A tyrosine on a β-strand lies at the centre of this site on a putative acetyl transferase from Enterobacteriaceae, with the acidic side chains of a helix close by. The starting nanobody pairs its CDR2 backbone with that strand and sets three hydrophobic side chains against the tyrosine.

Target: MKRTGFYAARFNERLLGAVRVTLSGTQGALDSLRVRDVTRRRGVGQYLVEEVIRDNPNVSSWWMADVGVEDRGVMAAFMQALGFTAQHDGWEKR

Starting nanobody: QGQLVESGGGLVQPGGSLRLSCADAGDGFSLHNMAWYRQAPGKERELVARIFTGGLEFYADFVKGRFTISRDNAKSTLYLQMNSLKPEDTAMYYCARPDLVYNTVAYWGQGTRVTVSA

This is the structural model for those sequences.
């Protein structure tokens, strides 16, 4: 059964970032990752993804579609730091 | 079960707002994740939002940015700010203290009723 929800990181009532998560069995998908500030995205984005994975210990594989970053090198570094591997149309972490 | 007391429910027109409160008389409020659930007539109780001890928040998809969960550890109180209310939001809303065991709830409040009707 699919279940979809949003994780949000908030500090002093300011929304710093959010990501949508869809869970199906032992598979998880992340999309719509949004971070308020480019500098904060490197840290807040990593925090969000890491916390989502930590919060769902029953998920054995994760998928993420492109995150809308203009610089493909920056996106690749971000995804690789999170342990994702490039695939045809997105990123996978096992 | 008498440790969580919800309030702030009521009758509101579509598009309106309500702020639910949940007073936690139990000890160690700041050490626990907290959650709001709801149950519409004839439906199963469903998670609305969860707030973690570290401040991370989770929202079910149907919330669509309309609700915000928050907590005040000094007052041992959990809140749910509900905006842009729809008739589909009509339900009994429950405060919950999740168990340390994954996907379970240690105990529930008595609930507060929210009715969204013209």
């Amino acid at each position: 059964m699919k279940r979809t929800g949003f994780y949000a990181a908030r500090f002093n009532e300011r929304l710093l970032g959010a990501v949508r998560v869809t869970l199906s069995g032992t598979q998880g998908a992340l999309d719509s990752l949004r971070v308020r500030d480019v500098t904060r995205r490197r840290g807040v984005g990593q925090y969000l993804v890491e916390e989502v994975i930590r919060d769902n210990p029953n998920v054995s594989s994760w998928w993420m579609a492109d995150v809308g970053v203009e610089d493909r090198g920056v996106m690749a570094a971000f995804m690789q730091a999170l342990g994702f591997t490039a695939q045809h149309d997105g990123w996978e972490k096992r | 079960q008498g440790q969580l007391v919800e309030s702030g429910g009521g009758l509101v027109q579509p598009g309106g707002s309500l702020r639910l409160s949940c007073a936690d008389a139990g000890d160690g409020f700041s050490l626990h994740n907290m959650a709001w659930y709801r149950q519409a007539p004839g439906k199963e109780r469903e998670l609305v939002a969860r707030i973690f001890t570290g401040g991370l928040e989770f929202y079910a998809d149907f919330v669509k940015g309309r609700f915000t969960i928050s907590r005040d550890n000094a007052k041992s109180t959990l809140y749910l700010q509900m905006n842009s209310l729809k008739p589909e939001d009509t339900a009994m809303y429950y405060c919950a203290r999740p168990d340390l065991v994954y996907n379970t709830v240690a105990y529930w409040g008595q609930g507060t009723r929210v009715t969204v009707s013209a």

Every structure and outcome here is a computed view of the interface, and none is a laboratory measurement. Residues are numbered sequentially along each chain, not by an antibody scheme. The parent is the best design so far.

## Variant 1: F58Y

Binder Phe58, in CDR2, lies against target Gly5, Phe6 and Tyr7. Next to the parent, the F58Y variant is predicted to bind about equally well, and it is not kept. Tyr58 retains Gly5 and Tyr7 but loses Phe6, and its hydroxyl appears to add nothing.

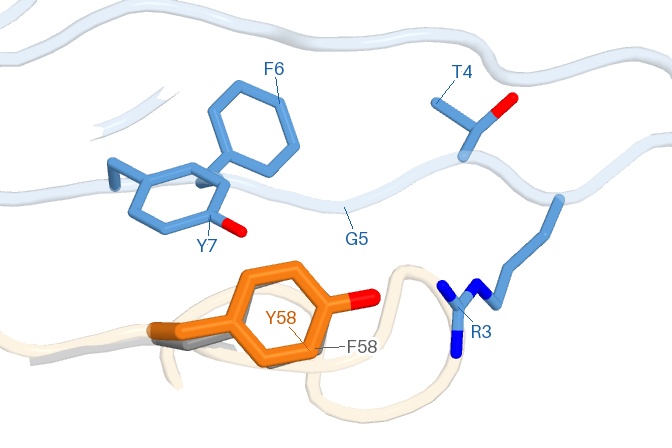
F58Y beside target Arg3 through Tyr7, with the old side chain gray, the new one orange and target residues blue. The close-ups each come from a single predicted structure, whose polar contacts are dashed; the description keeps to bonds found in a majority of the models.

## Variant 2: F52V/L56D/Y59F/Y102R

Binder Phe52 touches target Tyr7 and Asp55, while Leu56 touches Tyr7, Ala9, Tyr47 and Glu51. Binder Tyr59 pairs backbones with target Phe6, and CDR3's Tyr102 meets target Pro57 and Asn58. These mutations make for a far worse predicted binder, with no reliable placement on the target. Aspartate near Glu51 could be repelled, though no single mutation can be blamed.

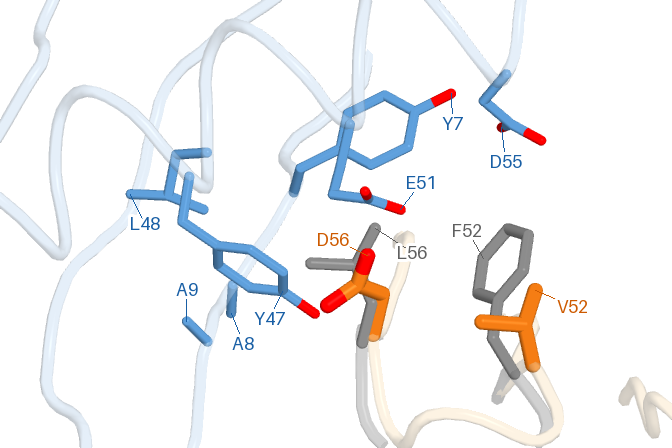
L56D and F52V laid onto the parent's pose, near target Tyr7, Tyr47, Glu51 and Asp55.

## Variant 3: F52D/G54Y/E57W/F58D

Binder Phe52 and Phe58 both contact target Tyr7, and Gly54 grazes target Tyr47. Binder Glu57 pairs backbones with target Ala8 and forms a salt bridge with Arg10. The variant is modelled to perform far worse than the parent, and its position is uncertain. Losing the salt bridge and swapping two rings for acids near target Asp55 are both plausible costs.

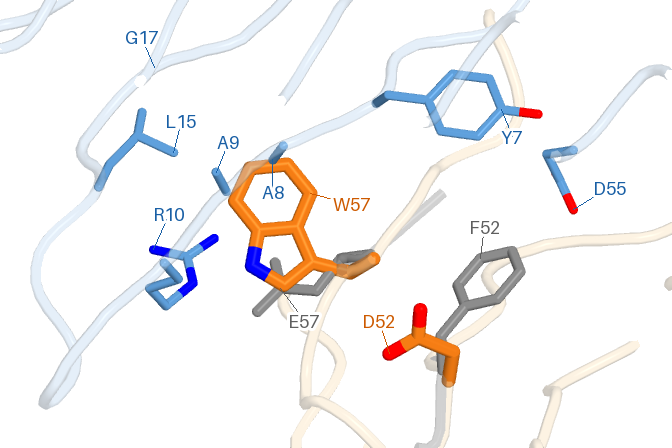
F52D and E57W laid onto the parent's pose, near target Tyr7, Ala8, Arg10 and Asp55.

## Variant 4: L56V

Binder Leu56 spans the target's strand (Tyr7, Ala9) and helix (Tyr47, Glu51). The L56V variant is expected to bind about as well as the parent, which stays. Valine gives up only Ala9, and binder Tyr102 picks up target Asp55. The shorter side chain seems to preserve enough packing.

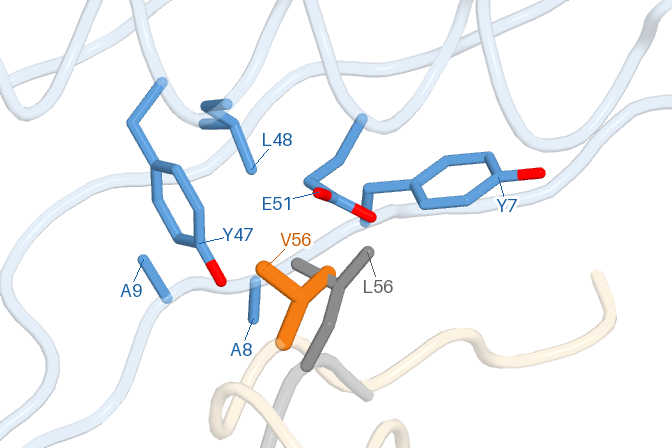
L56V among target Tyr7, Ala9, Tyr47 and Glu51.

## Variant 5: L31S/F52L/L56S/F58L

Binder Phe52, Leu56 and Phe58 all touch target Tyr7, while Leu31 in CDR1 has no lasting contact. The mutations leave predicted binding essentially unchanged and are not carried forward.

Leu52 keeps target Asp55, and Leu58 keeps Gly5 and Tyr7. Ser56 hydrogen-bonds to target Glu51 and the binder's Gly54 backbone to Tyr47, while binder Tyr102 loses its bond to Asn58. The new polar contacts may offset the reduced packing.

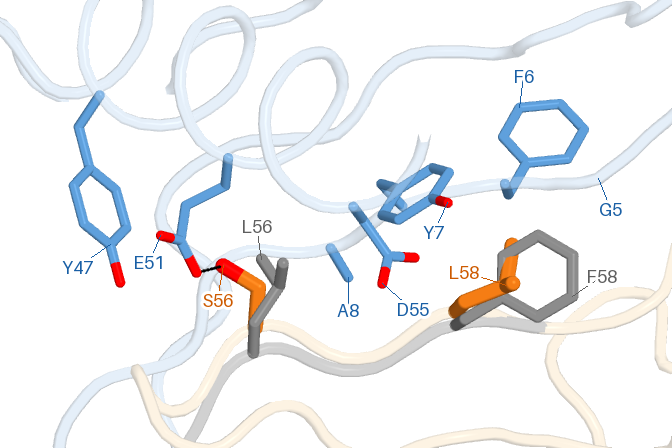
L56S and F58L with target Gly5, Tyr7, Tyr47 and Glu51.

## Variant 6: F58L

Binder Phe58, which covers target Gly5 through Tyr7, now changes to leucine alone. The variant is computed to perform on par with the parent, so phenylalanine stays. Leu58 touches only Tyr7, and binder Tyr102 gains a hydrogen bond to target Asn56. An aromatic ring appears dispensable at position 58.

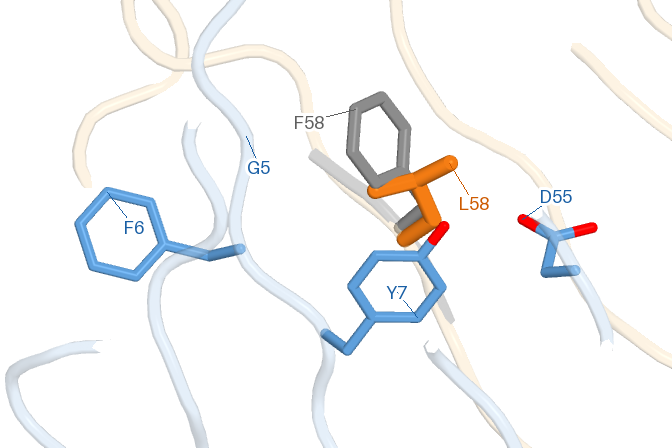
F58L with target Gly5, Phe6, Tyr7 and Asp55.

## Variant 7: H32Y/L56V/F58H/T104D

Binder Leu56 and Phe58 rest on target Tyr7, whereas His32 in CDR1 and Thr104 in CDR3 make no consistent contact. Next to the parent, this variant is predicted to bind far worse. No dependable complex emerges. Since L56V is tolerated alone, the cause probably lies in the other mutations or the combination.

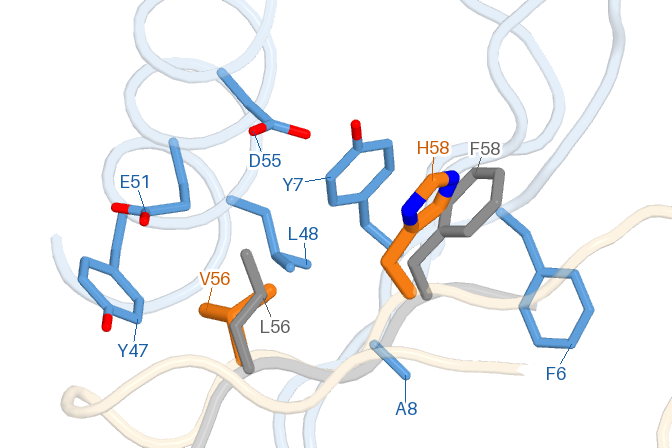
L56V and F58H with target Phe6, Tyr7, Tyr47 and Glu51.

## Variant 8: F52N/E57W/F58M/Y102T

Binder Phe52 and Phe58 meet target Tyr7, Glu57 pairs with target Arg10, and Tyr102 reaches target Pro57 and Asn58. This set makes for a far worse modelled binder, without a trustworthy pose. A polar residue at 52 and the loss of the acid at 57 are both suspects.

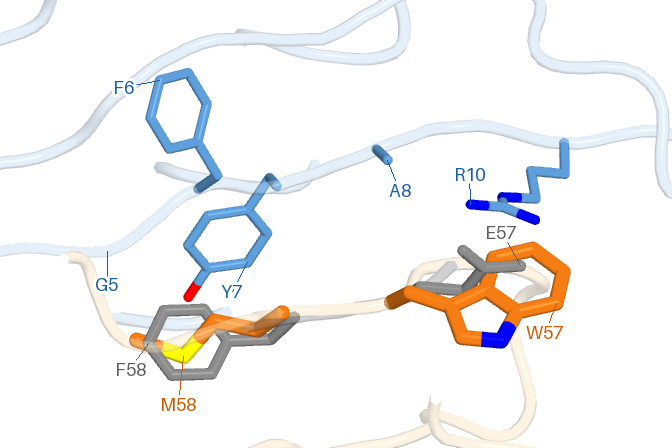
E57W and F58M with target Phe6, Tyr7, Ala8 and Arg10.

## Variant 9: F52K/E57I/F58S/Y102V

The same four binder residues change, including Phe52 where it lies against target Tyr7 and Asp55. The variant is expected to perform far worse than the parent. It cannot be placed with confidence. Lysine might in principle pair with Asp55, but any such benefit seems too small to cover the lost rings and acid.

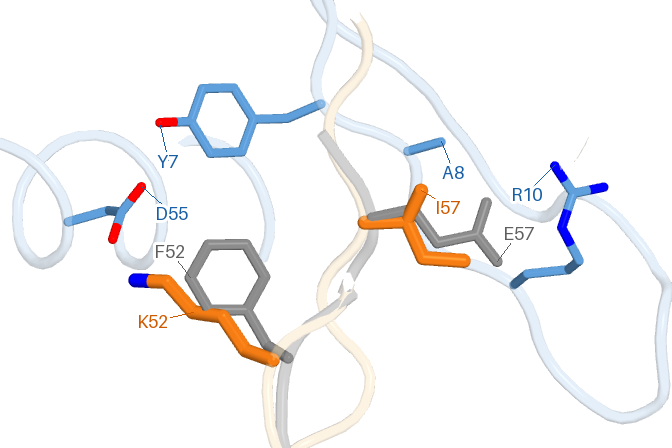
E57I and F52K laid onto the parent's pose, near target Tyr7, Ala8, Arg10 and Asp55.

## Variant 10: G54R

Binder Gly54, in CDR2, only brushes target Tyr47. Next to the parent, the G54R variant is predicted to bind better, and it becomes the new parent.

Binder Arg54 makes a backbone hydrogen bond to Tyr47, and its neighbour Gly55 now pairs backbones with target Arg10. Replacing a flexible glycine may settle the loop into a shape that extends the strand pairing. That apparently outweighs the nearby like charge of the target's own Arg54.

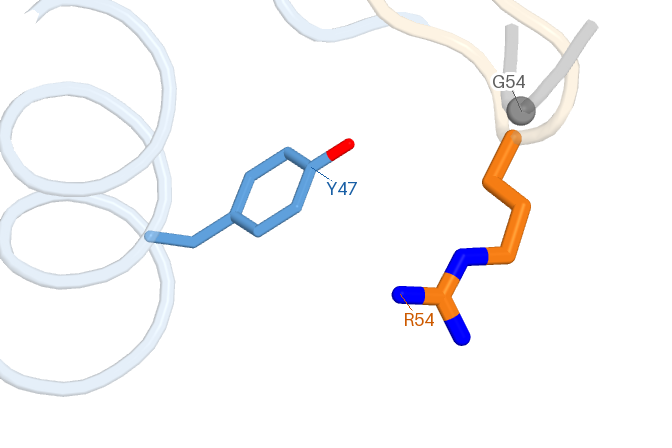
G54R beside target Tyr47.

## Variant 11: T53P/L56V/E57I/F58L

In this parent, binder Leu56 touches target Tyr7 and Glu51, Glu57 holds Ala8 and Arg10, and Phe58 covers Gly5 through Tyr7. Binder Thr53 has no regular partner. The mutations make for a far worse predicted binder, with no settled pose. L56V and F58L are each tolerated in the starting design, which casts suspicion on T53P and E57I.

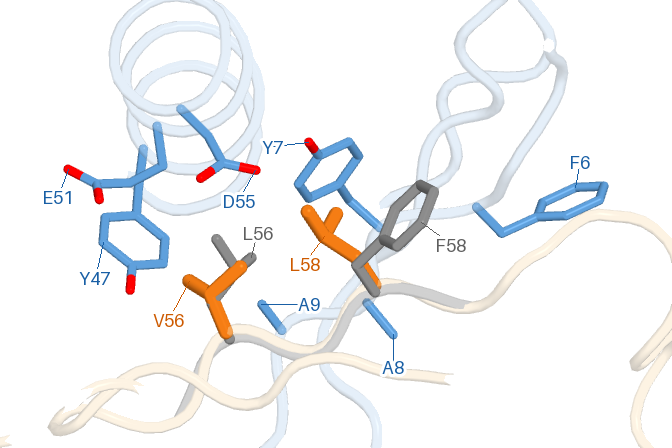
L56V and F58L laid onto the parent's pose, near target Phe6, Tyr7, Tyr47 and Glu51.

## Variant 12: T53P

Binder Thr53 sits within CDR2 but makes no sustained contact with the target. The T53P variant is modelled to perform worse than the parent. Proline makes none either, so contacts do not explain the loss. Its restricted backbone and missing amide hydrogen may disturb the loop.

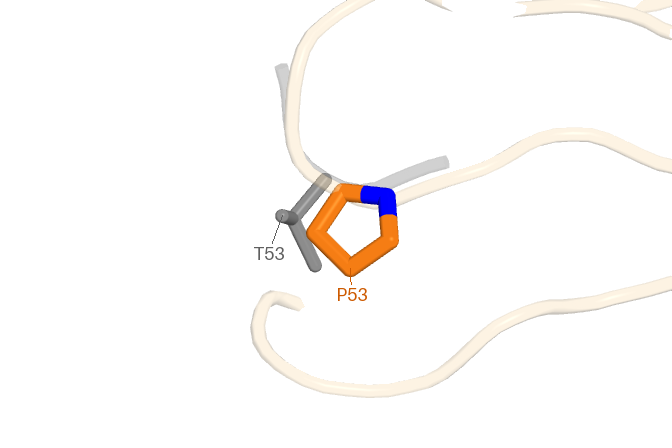
T53P, with no target residue close enough to be drawn.

## Variant 13: H32Y/F52L/F58H/L100P

Binder Phe52 touches target Tyr7 and Asp55, and Phe58 touches Gly5 through Tyr7. Binder His32 and Leu100 lack stable contacts. This variant is predicted to bind better than the parent and replaces it, with G54R retained.

Leu52 keeps only Asp55 and His58 only Tyr7, while Tyr32 and Pro100 find no steady partner. Binder Leu56 regains target Ala9, but Gly55 loses its bond to Arg10, and Tyr102 lets go of Pro57 and Asn58. In this design, binder Arg50 and Arg54 form salt bridges with target Asp55 and Glu51, respectively. That charge pairing may help, but none of the four mutations can be credited individually.

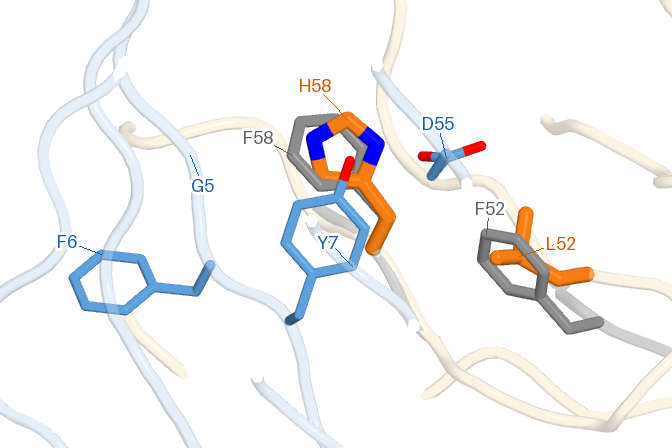
F58H and F52L with target Gly5, Phe6, Tyr7 and Asp55.

## Variant 14: L52N

Binder Leu52 rests against target Asp55. L52N makes for a far worse computed binder. Asn52 merely grazes target Glu51, and a new hydrogen bond from binder Arg50 to target Tyr7 does not compensate. Because asparagine is close to leucine in size, the result suggests that this position needs nonpolar bulk.

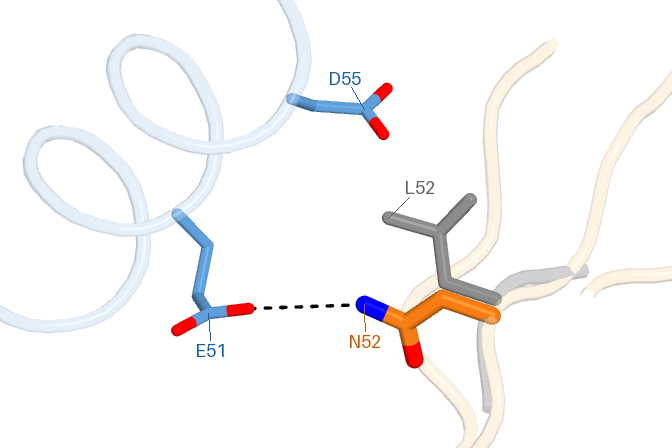
L52N with target Glu51 and Asp55.

## Variant 15: R54G/L56G/H58L/P98Y

Binder Arg54 pairs with target Glu51, Leu56 touches Tyr7 through Ala9 and Glu51, and His58 touches Tyr7. Pro98 in CDR3 has no persistent contact. The variant is expected to perform far worse than the parent, and no clear binding mode is found. The two glycines remove interface side chains and probably loosen CDR2, though the other mutations may contribute.

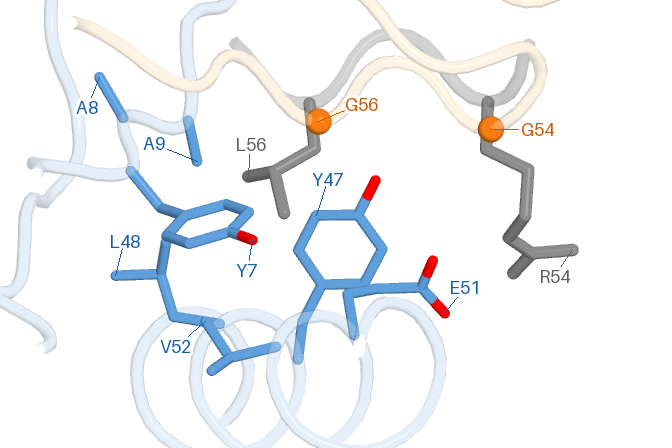
L56G and R54G laid onto the parent's pose, near target Tyr7, Ala9, Tyr47 and Glu51.

## Variant 16: R50F/R54V/E57F/H58I

Binder Arg50, Arg54 and Glu57 form salt bridges with target Asp55, Glu51 and Arg10, respectively, and His58 meets target Tyr7. Next to the parent, this variant is predicted to bind far worse. Its placement is unresolved. Removing all three charge pairs is a likely cause, since hydrophobic side chains are poor partners for charged groups.

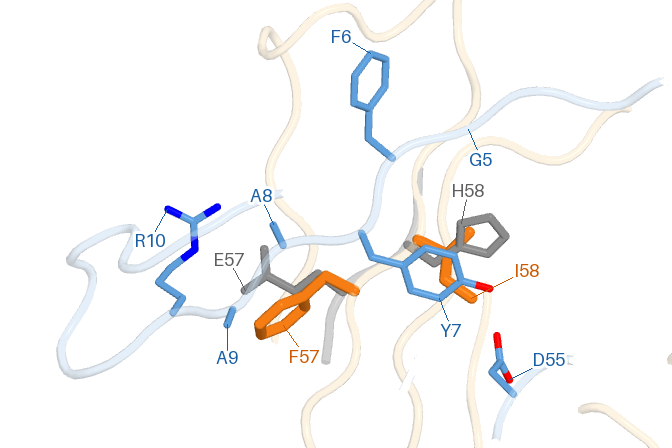
H58I and E57F laid onto the parent's pose, near target Tyr7, Ala8, Arg10 and Asp55.

## What the predictions favor

The best design is variant 13, which carries H32Y/F52L/G54R/F58H/L100P. It is predicted to bind far better than the starting nanobody, with moderate confidence in the modelled interface.

Final nanobody: QGQLVESGGGLVQPGGSLRLSCADAGDGFSLYNMAWYRQAPGKERELVARILTRGLEHYADFVKGRFTISRDNAKSTLYLQMNSLKPEDTAMYYCARPDPVYNTVAYWGQGTRVTVSA

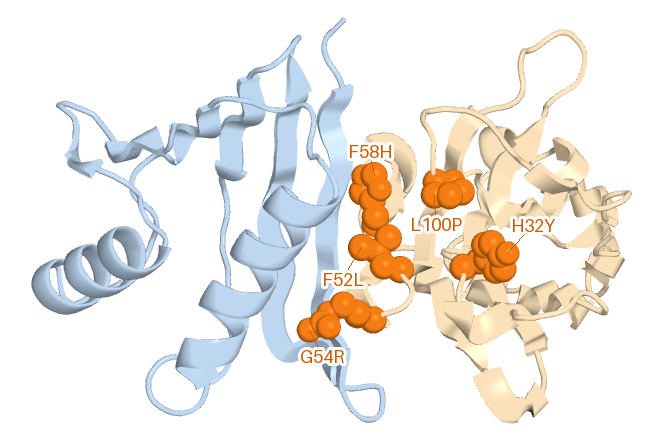
The final complex, with the target pale blue, the binder pale orange and side chains that differ from the start as orange spheres.

The predictions favor a CDR2 that pairs with the target's strand and complements the charges around it. The backbones of binder Glu57 and Tyr59 bond to target Ala8 and Phe6, and framework Asp61 rests on target Thr4. Glutamate at 57 is worth keeping opposite target Arg10: every variant replacing it fares far worse, although none changes it alone. Arginines at binder positions 50 and 54 match the acidic helix, and G54R is the only mutation that improves predicted binding by itself.

Binder position 52 appears to need a sizeable hydrophobic side chain, such as leucine or phenylalanine. Positions 56 and 58, beside target Tyr7, are more forgiving. The first accepts leucine, valine or, in one combination, serine. The second accepts phenylalanine, tyrosine, leucine or, in the final combination, histidine.

The clearest things to avoid in the binder are asparagine at 52 and proline at 53. With less certainty, the combined mutations also argue against acids at 52, 56 or 58, glycines at both 54 and 56, and trading the salt bridges for hydrophobic side chains.